# Tuning a nanobody against CysA

The target is CysA, the ATP-binding protein of a sulfate/thiosulfate importer from Nitrososphaerota.

Target sequence: MYAIELESATLRYDDVVALREVTFRSEAGKMIALIGPNGAGKTSILKMLAGLVKPTSGRVKVLGKDPSKTRGLVAYTPQREEVYWEYPLTVRDVVAMGNIRRRGVFRWLDSHDSRVDTALRLVMLEDLASRKISELSGGQQQRTFLARAICQGGEVYLLDEPIAGLDAPSETILLEILKTLRDQGKTIVMATHDISATLEIFDYVALIRNRLVAFGPPKEVLTSENLANTYGGSTIALHLDDLEKVAKWR

Starting nanobody (VHH): QVQLVESGGGLVQAGGSLRLSCAASGFTISTYVARWYRQAPGKEREWVAAINPSGSVTYYADSVKGRFTISRDNAKNTVYLQMNSLKPEDTAVYYCNVLGPGRNSPFPEYWGQGTQVTVSA

Predicted starting complex, target first:
Amino acid sequence: MYAIELESATLRYDDVVALREVTFRSEAGKMIALIGPNGAGKTSILKMLAGLVKPTSGRVKVLGKDPSKTRGLVAYTPQREEVYWEYPLTVRDVVAMGNIRRRGVFRWLDSHDSRVDTALRLVMLEDLASRKISELSGGQQQRTFLARAICQGGEVYLLDEPIAGLDAPSETILLEILKTLRDQGKTIVMATHDISATLEIFDYVALIRNRLVAFGPPKEVLTSENLANTYGGSTIALHLDDLEKVAKWR
Amino acid sequence: QVQLVESGGGLVQAGGSLRLSCAASGFTISTYVARWYRQAPGKEREWVAAINPSGSVTYYADSVKGRFTISRDNAKNTVYLQMNSLKPEDTAVYYCNVLGPGRNSPFPEYWGQGTQVTVSA
């Protein structure tokens, strides 16, 4: 049984083909990286798995079902740049929103629910629980969103650039929790462009450039040829840095 | 049998040092966030220090910052609290706590029974 499946998934916006015939799948309990340049369709894949966008053709399944039927089992975290921070919500309030998706409105209204406090302690943010989320660093904001996902208790975690620009403590805490959740049978899909983290943590990599370039274990996928096909004509400058990371890993 | 056992407490003069240990048995501590709490007589339990699973990130309460150091040795399944420049107001029962993410609710969380630290003037 697969936790995620894309079968010839195509996504088109008028004249723009965001994704063309993307096919890959993964069993549960895996951590998957989506890697590719900006505009390559990584966010579109996450949104299709989250049930927020339907493919134009082909199909997407999550836990064997249409993603529209699995939204309660899927925790989706968008890029921080896509979040409006103008609302005066506290860290505790944001984490408590996970209870709505897990238990319904009445559980959310109890923002001092012990699960909320436990999730905050897991991400090491309990001292900031009463702080407005807008006052937190980007790393602290990202850990707040992870705590919300943990509070929900989903089976599939979808994260869009969660470690970009984070301070090292926040990145370390976030990845440690995600790895532990994966080892306990949860499925993690992360859009990222950090190659070094990919080599150490992820079970599978999907190289994306508006299509699937390659999918599989990092050592099999992260080759000079596949990276060149993914990043194209600017490969020399990025390629040398990426190759040094890959070479050191191998 | 799953348990956490604190040790290393005792009587010490102000300005002195103690090292507390928290040994886990019956489970592996390496994926858990660990904390020390303390409770003085007649007061609420308060948080003292926290450390992430790998040991690379630590946080401290303002009252102990610069004097106390939390650490861990995952190979020995043990968490430590090095307490330096002790003050009479540090007198308390010190408790070890570990908390991990879990597949099922509730999340796995364990507490020790505590060890007494007494700091004389």

The site on CysA is mostly helical. Hydrophobic residues, including Leu122, Met124, Ile150 and Leu181, lie among charged and polar ones such as Arg121, Glu155, Glu176 and Gln184. The nanobody meets them mainly through its binding loops, CDR1, CDR2 and CDR3. Numbering runs sequentially along each chain, without an antibody scheme.

Each mutant is built on the best design so far and compared with it, and only improvements carry forward. All structures and outcomes here are computed from models of the interface, not measured.

## p.Ile29Phe

If p.Ile29Phe is made, the nanobody is predicted to bind CysA far worse. Ile29 in CDR1 has no stable contact with the target, yet the mutant cannot be placed reliably. The contacts do not explain this, though a bulkier residue might distort the loop.

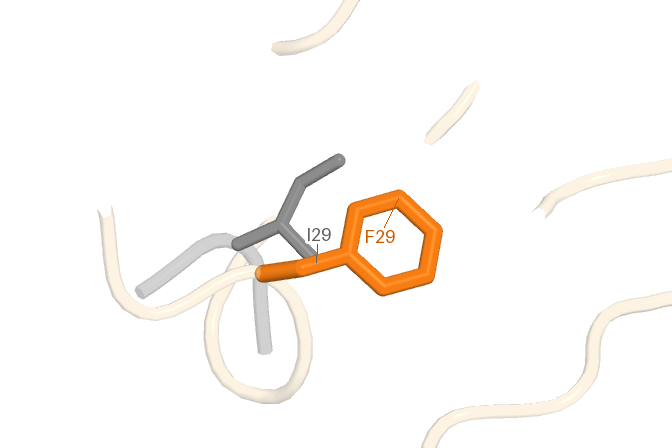
Close-up of p.Ile29Phe, with the old side chain gray and the new one orange; target residues, blue in other close-ups, are too distant to appear. These views use one predicted model apiece and draw its polar contacts as dashes; the description keeps to bonds found in a majority of the models.

## p.Leu99Ala

In CDR3, p.Leu99Ala is expected to lower affinity sharply. Leu99 rests against the target's Thr118, Arg121 and Leu122, and with alanine no convincing complex emerges. A lone methyl group probably leaves too much of that space empty.

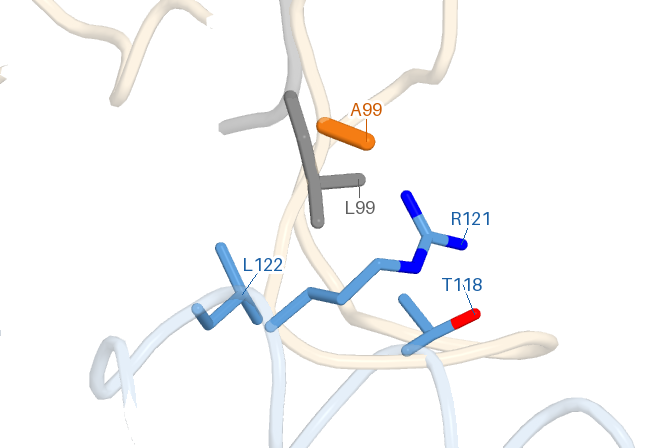
The p.Leu99Ala mutant overlaid on the earlier pose, with CysA's Thr118, Arg121 and Leu122.

## p.Pro53Tyr

With p.Pro53Tyr, predicted affinity worsens greatly. Pro53 in CDR2 lies against the target's Glu176. Tyrosine keeps that contact, adds a backbone hydrogen bond to it and reaches CysA's Ile177, so the contacts alone do not explain the loss. Proline's rigidity may matter more than the added interactions.

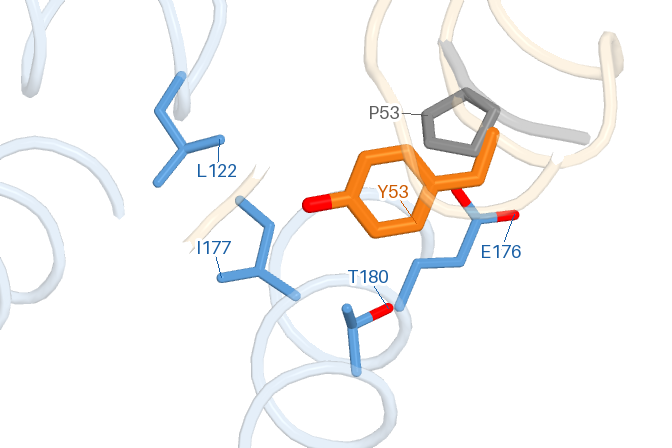
The p.Pro53Tyr substitution beside CysA's Leu122, Glu176, Ile177 and Thr180.

## p.Glu109Pro

The p.Glu109Pro mutant's affinity is estimated to be far below that of the best design so far. Glu109 in CDR3 forms a salt bridge with the target's Arg121, while the mutant's position is uncertain. Proline removes the charge and constrains the backbone, and either could be costly.

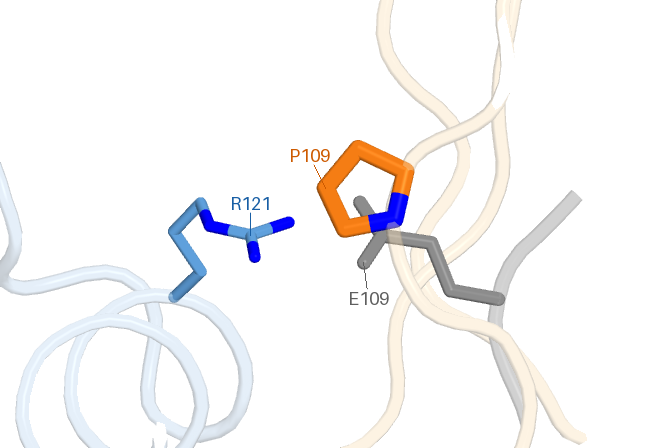
The p.Glu109Pro mutant overlaid on the earlier pose, with CysA's Arg121.

## p.Asn52Asp

The computed change in binding for p.Asn52Asp is a large decrease. Asn52 in CDR2 touches the target's Met124 and hydrogen-bonds to its Glu176, but the mutant finds no dependable fit. Aspartate has a similar shape, so the likely trouble is chemical: a hydrogen-bond donor becomes a negative charge facing another.

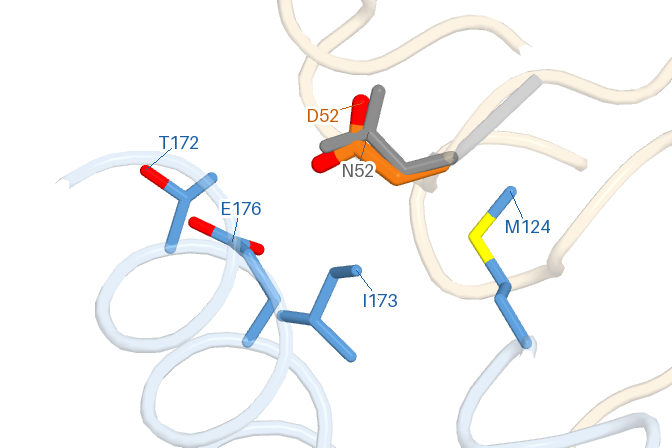
The p.Asn52Asp substitution among CysA's Met124, Thr172, Ile173 and Glu176.

## p.Glu109Asp

According to the structural model, p.Glu109Asp greatly decreases binding. The negative charge survives, yet the complex is poorly defined. Together with the proline result, this suggests that the salt bridge to CysA's Arg121 needs glutamate's reach as well as its charge.

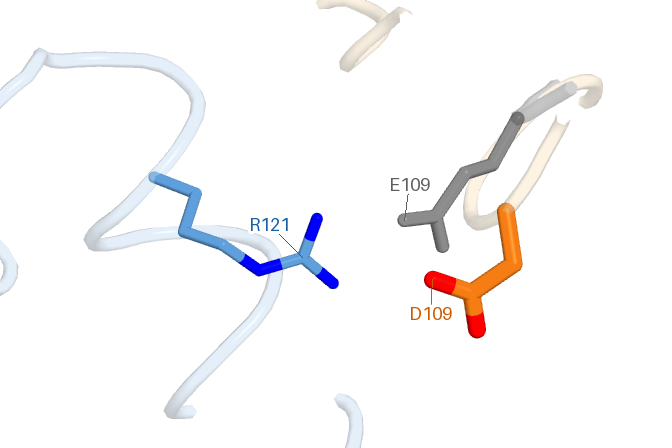
The p.Glu109Asp mutant superimposed on the earlier pose, with CysA's Arg121.

## p.Ile51Tyr

If the nanobody carries p.Ile51Tyr, it is predicted to bind much more weakly. Ile51 in CDR2 only grazes the target's Met124, so lost contact hardly explains why the mutant lacks a clear placement. The ring may instead upset the nanobody's own packing.

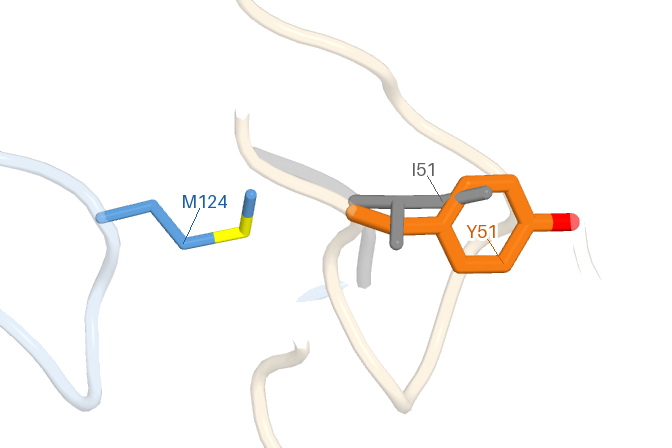
The p.Ile51Tyr mutant overlaid on the earlier pose, with CysA's Met124.

## p.Phe107Ile

The p.Phe107Ile substitution is expected to reduce affinity substantially. Phe107 in CDR3 nestles against the target's Thr118, Leu122 and Ile150, and with isoleucine the binding geometry is unresolved. Hydrophobicity alone seems insufficient, perhaps because a smaller, branched side chain cannot cover the same surface.

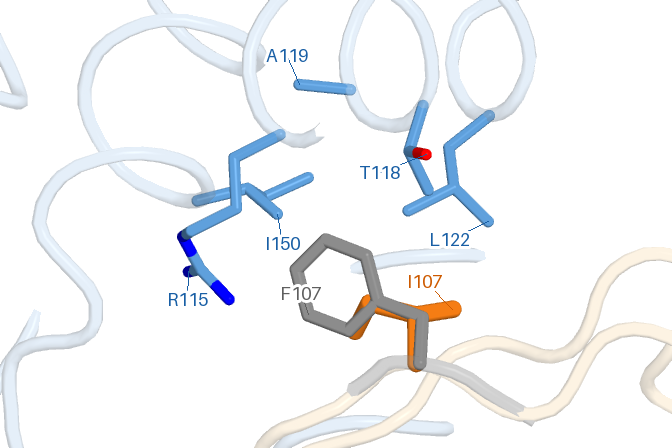
The p.Phe107Ile mutant on the earlier pose, with target residues including Thr118, Leu122 and Ile150.

## p.Val33Phe

With p.Val33Phe, modelled affinity drops steeply. Val33 in CDR1 sits against the target's Met124, and the mutant yields no trustworthy arrangement. A space that suits valine is probably too tight for an aromatic ring.

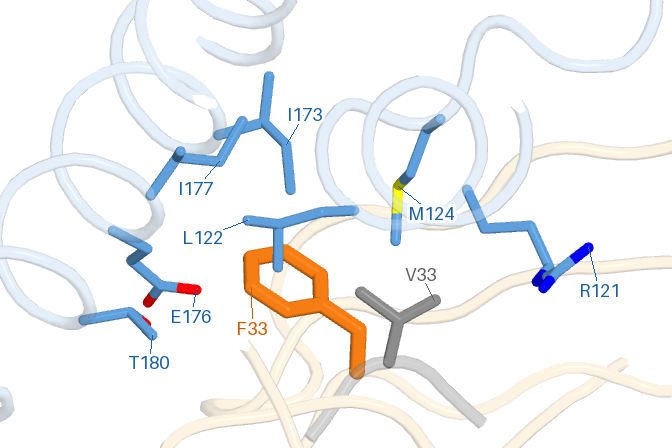
The p.Val33Phe substitution with nearby target residues, including Leu122, Met124 and Ile177.

## p.Phe107Tyr

The estimated affinity of p.Phe107Tyr is much lower than that of the best design so far. Tyrosine retains the ring that meets CysA's Thr118, Leu122 and Ile150, but the model cannot settle on a complex. Its hydroxyl may be hard to bury in this largely nonpolar spot. Given the isoleucine result, both shape and nonpolar character appear to matter.

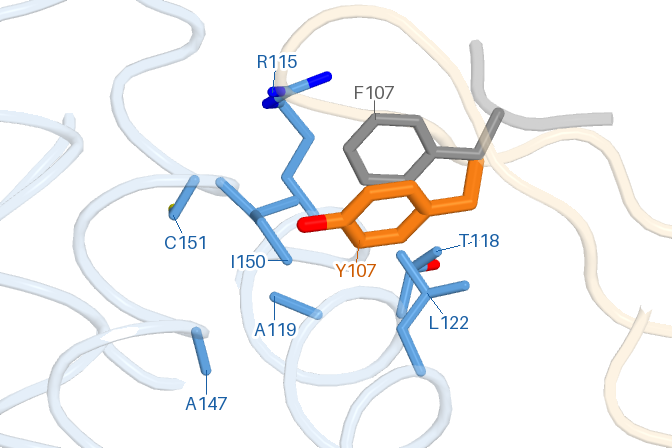
The p.Phe107Tyr mutant on the earlier pose, with target residues including Leu122, Ala147, Ile150 and Cys151.

## p.Ser54Lys

For p.Ser54Lys, the predicted change is a large loss of binding. Ser54 in CDR2 hydrogen-bonds to the target's Glu176 through both backbone and side chain, whereas the mutant has no reliable placement. Lysine offers a complementary charge, but it is probably too long to reproduce serine's close-range geometry.

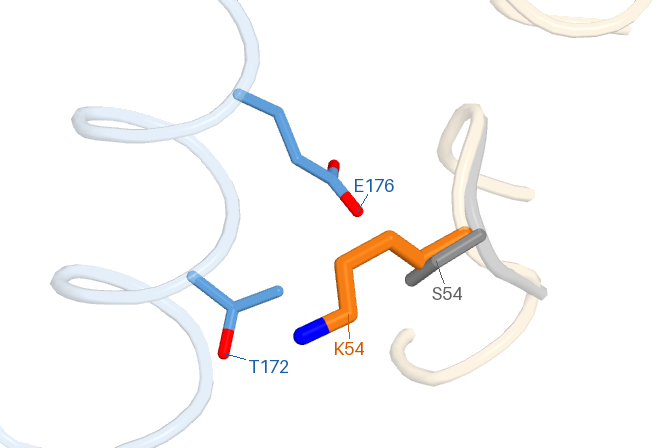
The p.Ser54Lys mutant overlaid on the earlier pose, with CysA's Thr172 and Glu176.

## p.Arg103Phe

According to the model, p.Arg103Phe leaves binding about the same. Arg103 in CDR3 makes a salt bridge with the target's Glu155 and hydrogen bonds with its Gln184, but also sits near its positively charged Lys186. Phenylalanine instead lies against CysA's Ile150, Thr180, Leu181 and Gln184. New packing and less repulsion may offset the lost polar bonds. Without a clear gain, Arg103 stays.

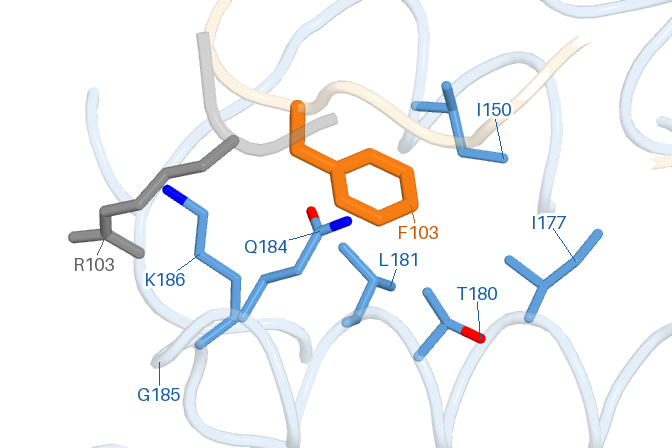
The p.Arg103Phe substitution with target residues including Ile150, Leu181, Gln184 and Lys186.

## p.Val57Phe

If p.Val57Phe is introduced, binding is predicted to be far weaker. Val57 in CDR2 leans on the target's Pro169, and with phenylalanine the nanobody's orientation becomes uncertain. The rigid proline may leave little room for a larger neighbor.

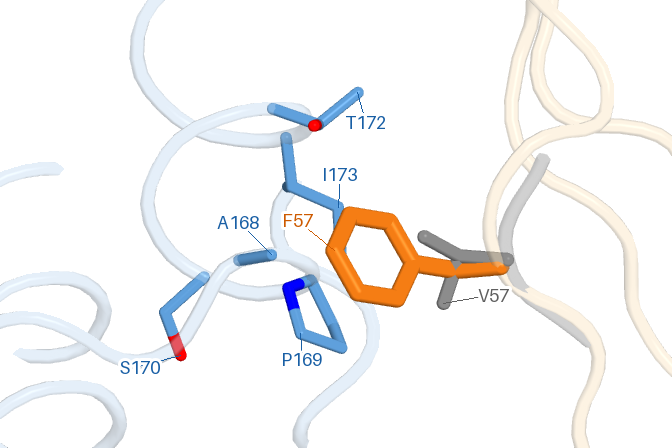
The p.Val57Phe mutant on the earlier pose, with target residues including Pro169, Thr172 and Ile173.

## p.Ser105Asn

In CDR3, p.Ser105Asn is expected to raise affinity. Ser105 only brushes the target's Arg115, while asparagine settles against it. The longer polar side chain plausibly closes a gap while remaining compatible with a charged partner. This mutant becomes the best design so far.

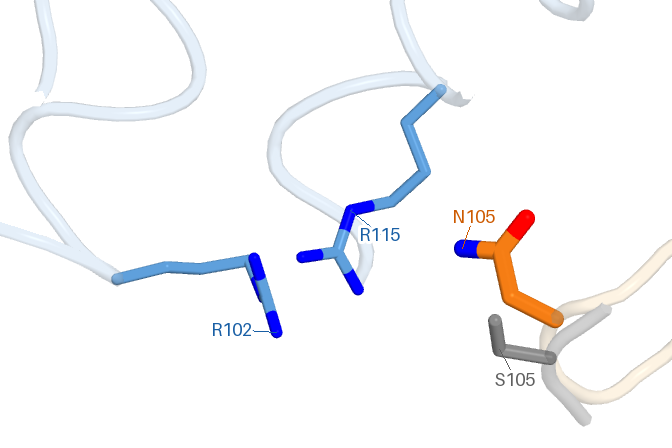
The p.Ser105Asn substitution beside CysA's Arg102 and Arg115.

## p.Pro101Leu

With p.Pro101Leu added, predicted affinity improves. At this CDR3 position, both proline and leucine contact the target's Leu122, Thr180 and Leu181 and make a backbone hydrogen bond to its Gln184. The unchanged partners do not explain the gain, but leucine may fill the hydrophobic patch better or let the loop relax. The substitution is kept.

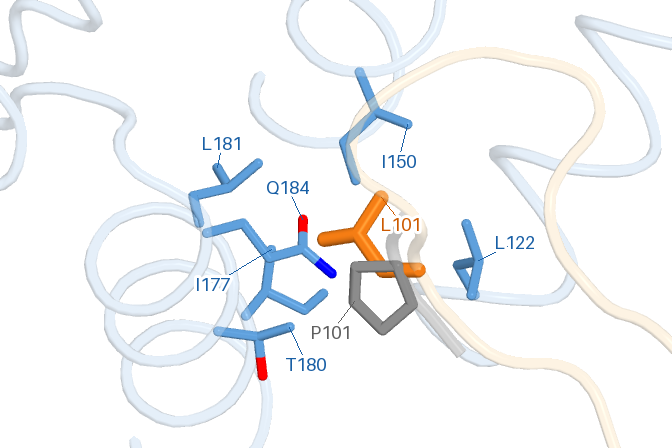
The p.Pro101Leu substitution with target residues including Leu122, Thr180, Leu181 and Gln184.

## The resulting design

The best design overall is p.Pro101Leu + p.Ser105Asn. It is predicted to bind far better than the starting nanobody, and its interface is modelled with confidence.

Final sequence: QVQLVESGGGLVQAGGSLRLSCAASGFTISTYVARWYRQAPGKEREWVAAINPSGSVTYYADSVKGRFTISRDNAKNTVYLQMNSLKPEDTAVYYCNVLGLGRNNPFPEYWGQGTQVTVSA

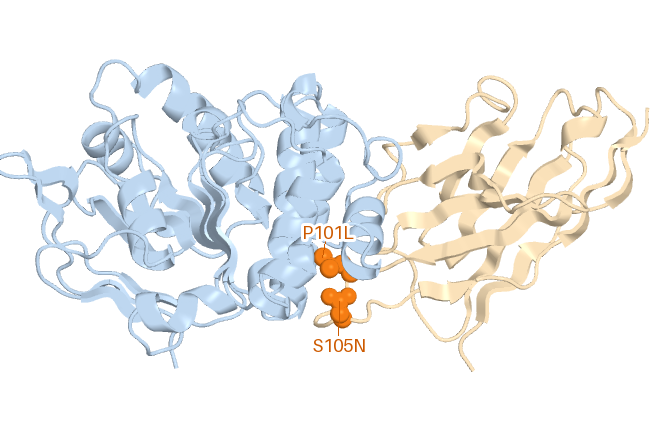
The final complex, with CysA pale blue, the nanobody pale orange and the side chains changed by p.Pro101Leu + p.Ser105Asn as orange spheres.

## What CysA wants from a binder

The predictions favor a nonpolar CDR3 cluster of Leu99, Leu101 and Phe107 around the target's Leu122, with compact valines at binder positions 33 and 57 against CysA's Met124 and Pro169.

They also favor closely fitted polar partners. The binder's Asn52 and Ser54, on either side of Pro53, hydrogen-bond to CysA's Glu176. Its Glu109 reaches the target's Arg121, and its Asn105 meets the target's Arg115. The binder's Arg35 and Tyr59 engage CysA's Glu126 and Arg143 respectively, though no mutant tests them. Binder position 103 accepts either arginine or phenylalanine.

The models argue against aromatic bulk at binder positions 29, 33, 51, 53 and 57, against trimming Leu99 to alanine, and against lysine at 54 or proline at 109. Even conservative swaps deserve caution: p.Asn52Asp, p.Phe107Tyr and p.Glu109Asp each carry a large predicted cost.